How can a small helical protein hold on to a surface that mixes greasy side chains with charged ones? It has to cover the former while finding partners for the latter or leaving them in water. That is the problem posed by this ubiquitin-like domain-containing protein from a Gemmatimonadaceae bacterium.

The target: MPPFVTQLRTPAEAISLAPDGAQAITIRVQMLEAWDAVKVIAEPGTIVARVKAAALAVLAPDIPQPADVVTKLGGFEIRDESKSLAAAGVKDGSTLLLHVRRRQPLK

The starting binder, 65 residues long: SEEELRRLILEYVYMLSDQNMDFIMNKILTGEISIEKAYKALKLYKKLGMSIDFKKFIKDFMANN

Predicted starting complex, target first:
Amino acid sequence: MPPFVTQLRTPAEAISLAPDGAQAITIRVQMLEAWDAVKVIAEPGTIVARVKAAALAVLAPDIPQPADVVTKLGGFEIRDESKSLAAAGVKDGSTLLLHVRRRQPLK
Amino acid sequence: SEEELRRLILEYVYMLSDQNMDFIMNKILTGEISIEKAYKALKLYKKLGMSIDFKKFIKDFMANN
């Protein structure tokens, strides 16, 4: 509601996907179209798709085609989002970049 | 306006390779480069034909501007 908009939802608050006391890593997830980022706390065995979905729920909750969002680590797309964070090479302090897949414009 | 500038920046950013896209956006969101400087750098990079080393270009641009 409007009175709650003045309180920023999550700029300093992380989304936790890990059970209390679990060995977890902290991941920064940024999205181009949102001009914003969110922190996600997750166990290394968590799959990339789950981290992506949690981040999108905050950064772009109205996105019509979440499957059109690409996930990148270090500039390389993670094509198999069913991989665990560990298997994809995501470490504590890593940044994941999300953006909508775009057709290349004519030159 | 800042909203228009952000939209223009994303249009340039979408033209970059995956690695260069991640590079410049991370610098903008961390505040390492201002939105105004990022726009000027991207506009110049496109004007120069987008064929030179982007990361070196951005680092040199930031050092001299």

At the outset, the binder's Arg6, Ile9, Leu10, Met25, Ile28, Leu29 and Ile35 gather around the target's Trp35. Binder Glu11 and Asp18 form salt bridges with target Arg102 and Lys72, respectively.

All structures here, and all verdicts on whether binding rises, falls or holds, come from computation rather than measurement. Each step makes a change to the reference, the best design so far.

Q: Is binding to the target preserved in the p.Glu36Gln variant?

A: No, it is predicted to be reduced, and no reliable pose emerges. The change removes a negative charge from the binder's third helix. Glu36 has no steady contact with the target, so contacts do not explain the loss.

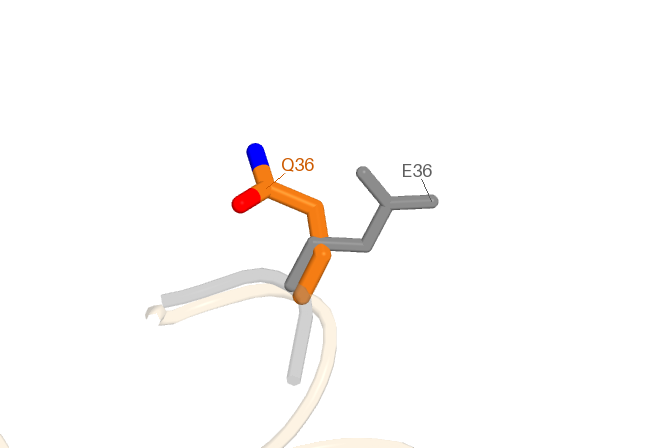
The p.Glu36Gln change, with the old side chain gray and the new one orange; target residues, blue in these close-ups, are too distant to appear. Dashes in these pictures mark polar contacts in a single prediction; the description keeps to bonds found in a majority of the models.

Q: Would you call the p.Leu10Ala variant a stronger or weaker binder?

A: Much stronger, by prediction, and it becomes the reference. Leu10, in the first helix, rests against target Leu32 and Trp35, whereas alanine only grazes Leu32 and Arg102. The binder shifts: its Tyr14 gains hydrogen bonds to target His99 and the Val100 backbone, and its Met21 settles against target Leu97. Leucine's bulk may have been blocking this better fit.

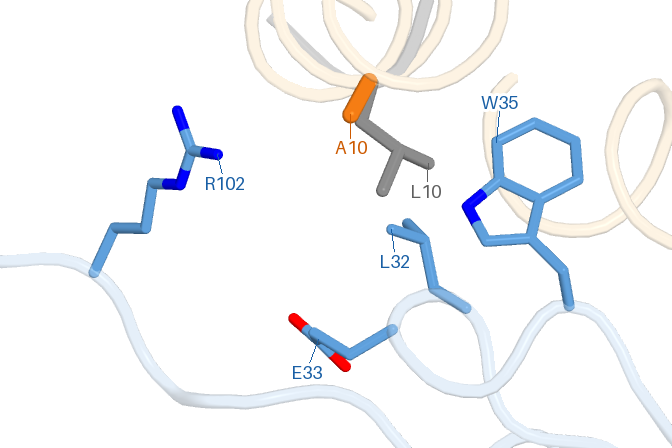
The p.Leu10Ala change beside target Leu32, Glu33, Trp35 and Arg102.

Q: Is p.Met21Val a good idea or a bad idea for binding?

A: A bad idea; computed binding drops sharply. Met21, in the second helix, lies against target Leu97 and His99, but the valine variant has no dependable pose. Short, branched valine probably cannot match methionine's reach and is less comfortable in a helix.

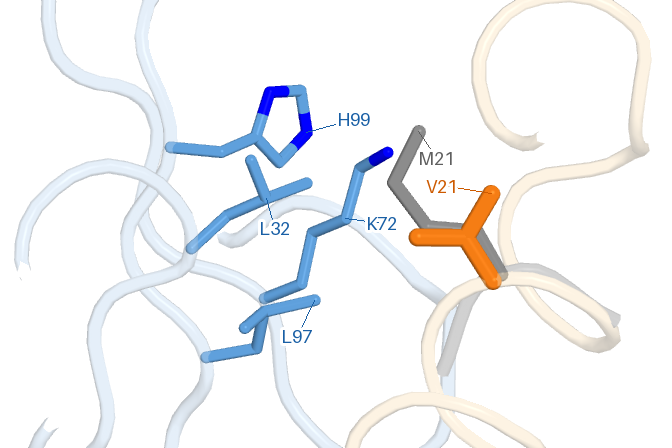
The p.Met21Val variant laid onto the reference pose, near target Leu32, Lys72, Leu97 and His99.

Q: Might you tell me whether p.Arg6Thr makes this a weaker binder?

A: Yes, far weaker in the model. Arg6, in the first helix, leans on target Trp35; with threonine, the binder cannot be placed with confidence. A long side chain can lay its carbon stem along the tryptophan ring, and threonine is likely too short.

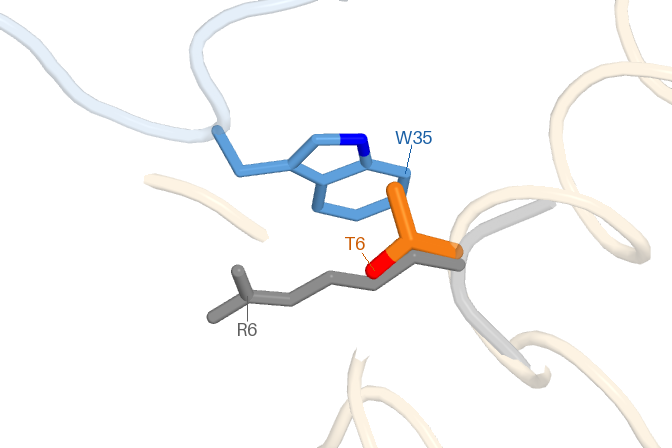
The p.Arg6Thr variant laid onto the reference pose, beside target Trp35.

Q: Is binding lower or higher after p.Arg6Lys?

A: Higher, as predicted, so this variant, which keeps Ala10, is the new reference. Lysine retains the long stem and positive charge and lies against target Trp35 as arginine does. That fits a need for length here, though the unchanged contact does not explain lysine's advantage.

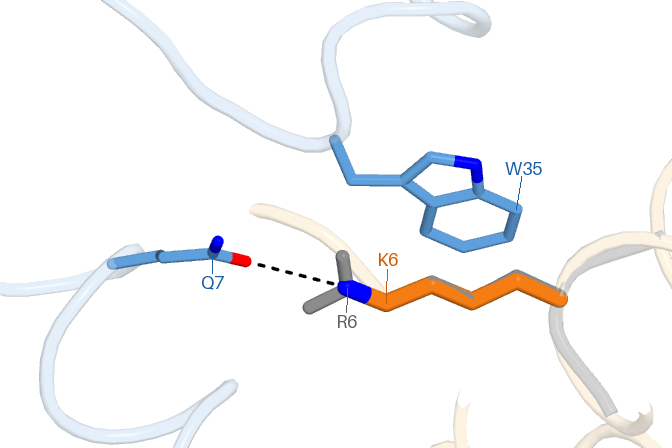
The p.Arg6Lys change, with the old binder laid onto the new pose, near target Gln7 and Trp35.

Q: Could you check whether the p.Thr30Phe version is a better binder than the reference?

A: No, it is predicted to be much poorer. Thr30, in the second helix, only brushes target Leu8 and Arg28, and phenylalanine leaves the pose uncertain. A large ring may not fit at this edge of the interface.

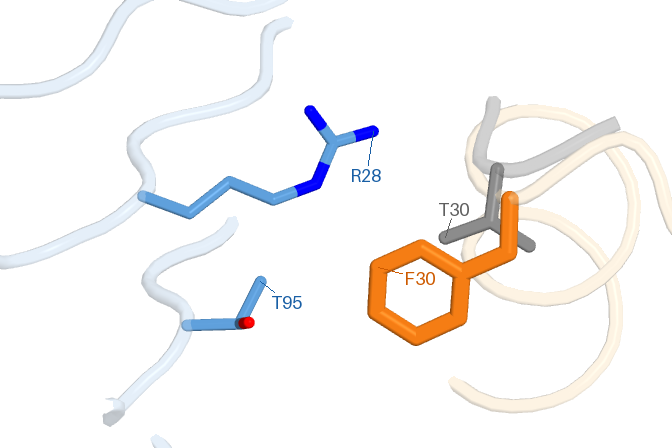
The p.Thr30Phe variant laid onto the reference pose, near target Arg28 and Thr95.

Q: Does binding survive p.Gln19Phe?

A: No, modelled binding is greatly reduced. Gln19, in the second helix, sits against Phe76 in a target loop. Two aromatic rings can pair well, yet this variant finds no convincing pose. Perhaps the spot suits a flexible, polar side chain better than a rigid ring.

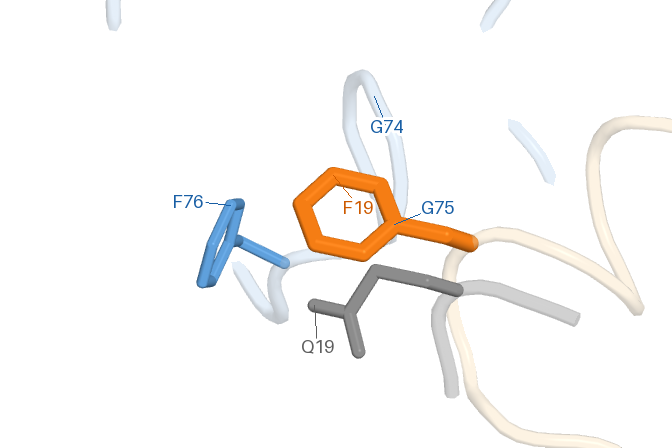
The p.Gln19Phe change beside target Gly74, Gly75 and Phe76.

Q: If p.Tyr14Phe is made, is the result stronger or weaker?

A: Far weaker, the prediction says. This first-helix ring still lies against target Leu32 and Arg102, but the hydrogen bonds to target Glu33, His99 and the Val100 backbone disappear. Binder Asp22 also loses touch with target Gly74. Since only a hydroxyl is removed, its bonds appear central to the fit.

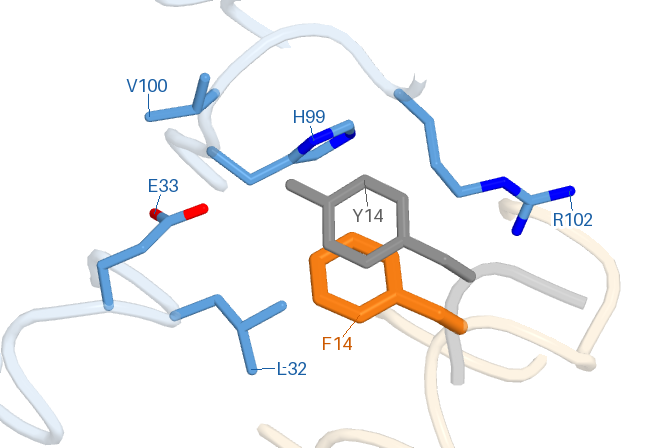
The p.Tyr14Phe change among target Leu32, Glu33, His99, Val100 and Arg102.

Q: And p.Leu29Gly: good idea or bad?

A: Bad; expected affinity falls steeply. Leu29, in the second helix, nestles against target Leu8, Gln30 and Trp35. Glycine keeps only the backbone hydrogen bond to target Arg28. The pose shifts and binder Met25 gains a backbone hydrogen bond to target Gln30, apparently poor compensation for the lost nonpolar surface.

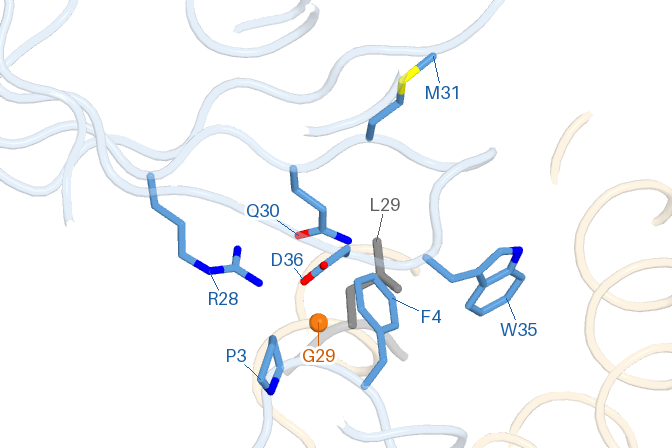
The p.Leu29Gly change with target Pro3, Phe4, Arg28, Gln30, Met31, Trp35 and Asp36.

Q: I wonder, does p.Glu2Ala weaken the binder?

A: Yes, predicted binding is much weaker, with no trustworthy pose. Glu2 makes no lasting target contact, so the interface offers no explanation. Acidic residues often stabilize the start of a helix, which may be its role.

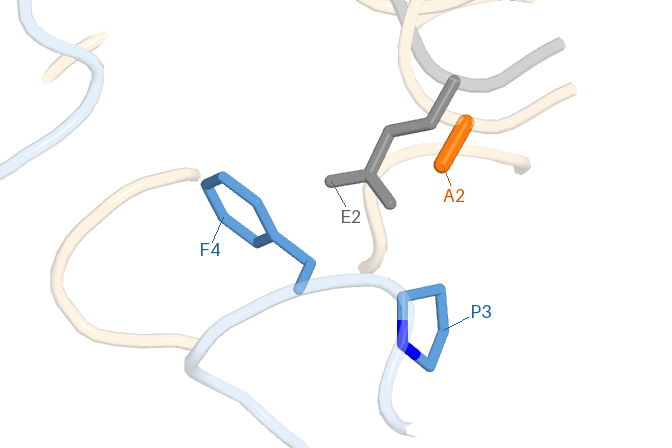
The p.Glu2Ala change near target Pro3 and Phe4.

Q: Does p.Tyr14Val leave binding lower or higher?

A: Far lower by computation, and the placement becomes unreliable. Valine lacks both the ring that meets target Leu32 and Arg102 and the hydroxyl for hydrogen bonding, so it presumably does neither of tyrosine's jobs.

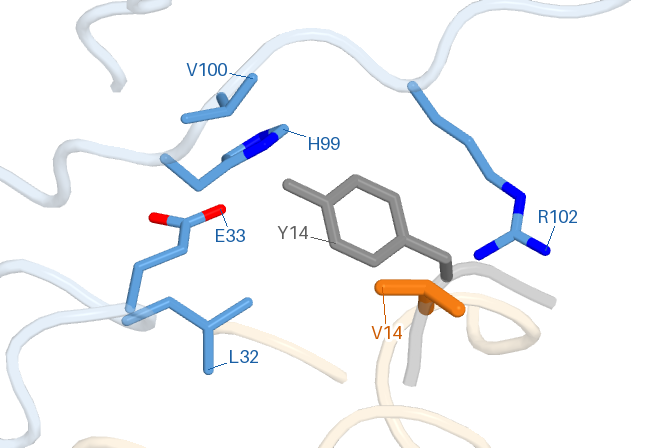
The p.Tyr14Val change among target Leu32, Glu33, His99, Val100 and Arg102.

Q: I would be grateful for a check: is p.Tyr14Lys better than the reference?

A: No, it is modelled as a far poorer binder, without a settled pose. Lysine could in principle pair with target Glu33, but it has no ring and would bring positive charge near target Arg102. Length and polarity alone seem not to replace tyrosine.

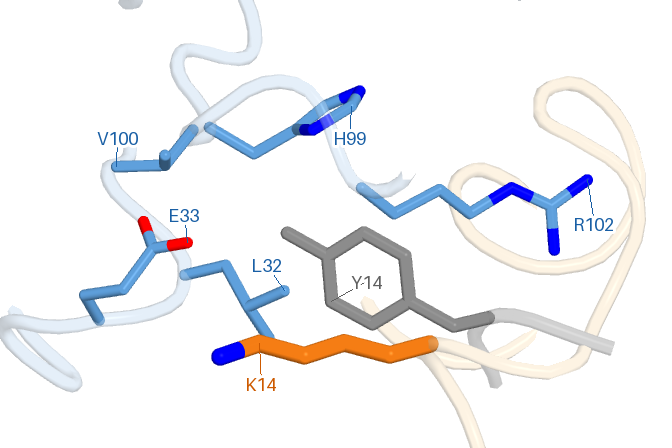
The p.Tyr14Lys change among target Leu32, Glu33, His99, Val100 and Arg102.

Q: Is binding preserved with p.Ile28Leu?

A: Yes, essentially preserved in the prediction. Both isomers lie against target Trp35 from the second helix, so similar bulk seems sufficient. Binder Asn26 gains a hydrogen bond to target Gln30 and binder Ile35 meets the tryptophan, but with no clear benefit, the reference keeps Ile28.

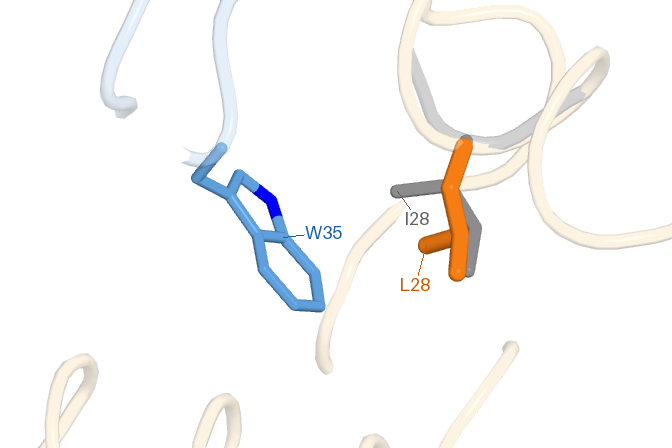
The p.Ile28Leu change beside target Trp35.

Q: Would p.Asp22Leu give a stronger or weaker binder?

A: A much weaker one, as computed, with no secure pose. Asp22, in the second helix, fits against target Gly74 and Gly75 and hydrogen bonds to the Gly75 backbone. Leucine's side chain cannot make that bond and might crowd the loop.

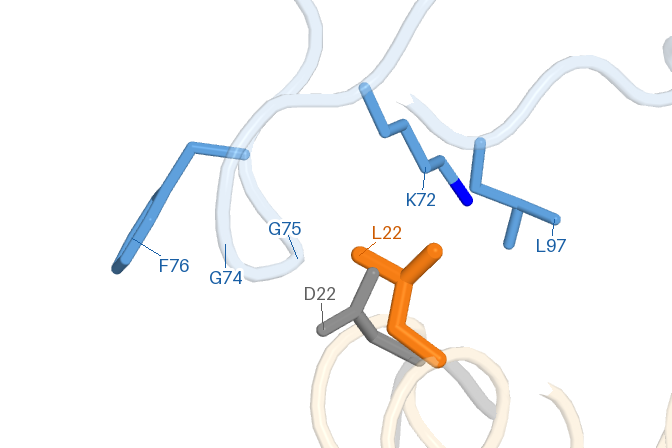
The p.Asp22Leu variant laid onto the reference pose, near target Lys72, Gly74, Gly75, Phe76 and Leu97.

Q: How about p.Ile28Val, good or bad for binding?

A: Bad, with a large predicted drop. Valine still meets target Trp35, and binder Ile35 joins it, but binder Asp22 loses its hydrogen bond to target Gly75. Since leucine is tolerated, having one carbon fewer may be what unsettles the second helix.

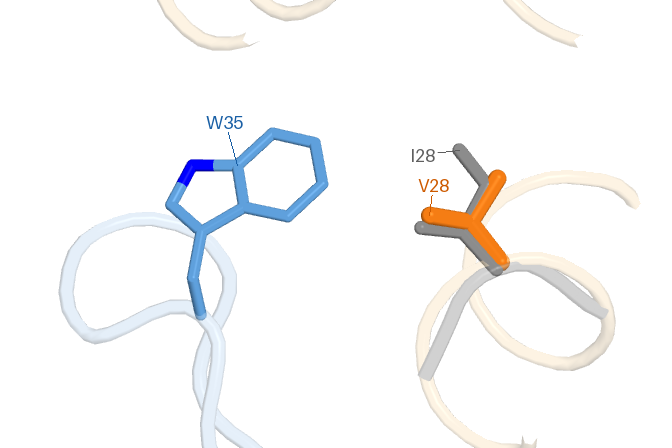
The p.Ile28Val change beside target Trp35.

Q: Can you tell me whether p.Met15Lys makes for a weaker binder?

A: Yes, far weaker by prediction. Neither side chain at this first-helix position steadily touches the target. Binder Asp18 and Ile35 gain contacts with target Gly75 and Trp35, respectively. However, binder Tyr14 loses its bond to target His99, Met25 its contact with target Leu97, and Leu29 its backbone bond to target Arg28. The effect looks indirect, perhaps through the binder's own packing.

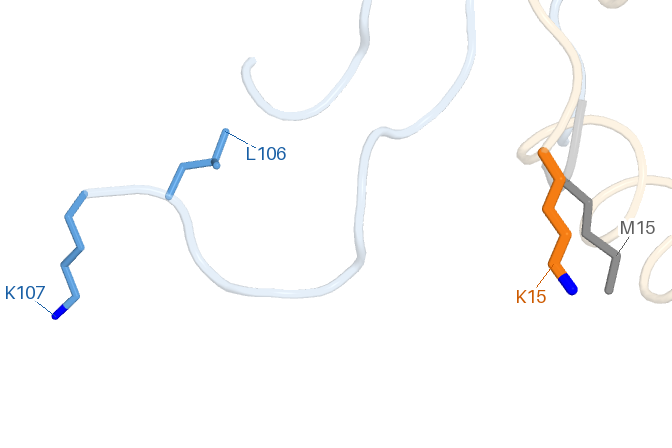
The p.Met15Lys change near target Leu106 and Lys107.

The best design overall is p.Arg6Lys/p.Leu10Ala, which has a confidently modelled interface and is predicted to bind far better than the start.

Its sequence: SEEELKRLIAEYVYMLSDQNMDFIMNKILTGEISIEKAYKALKLYKKLGMSIDFKKFIKDFMANN

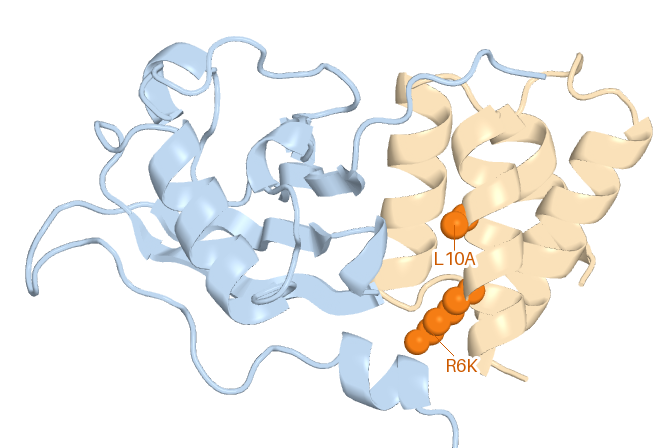
The final complex, target pale blue and binder pale orange, with the changed side chains Lys6 and Ala10 as orange spheres.

The predictions favor a binder that surrounds target Trp35 with Ile9, Met25, Leu29, isoleucine or leucine at 28, and a long side chain at 6, preferably lysine. They favor small alanine at 10, methionine at 21 to reach target Leu97 and His99, and tyrosine at 14 for both its ring and its hydroxyl. Polar Gln19 and Asp22 suit the target's Gly74 to Phe76 loop, while binder Glu11 and Asp18 retain their salt bridges to target Arg102 and Lys72.

The predictions disfavor shortening binder residues 6, 21, 28 or 29, putting phenylalanine at 19 or 30, and making 22 nonpolar. Nor is a position free to vary just because it lacks steady target contact, as binder Glu2, Met15 and Glu36 suggest.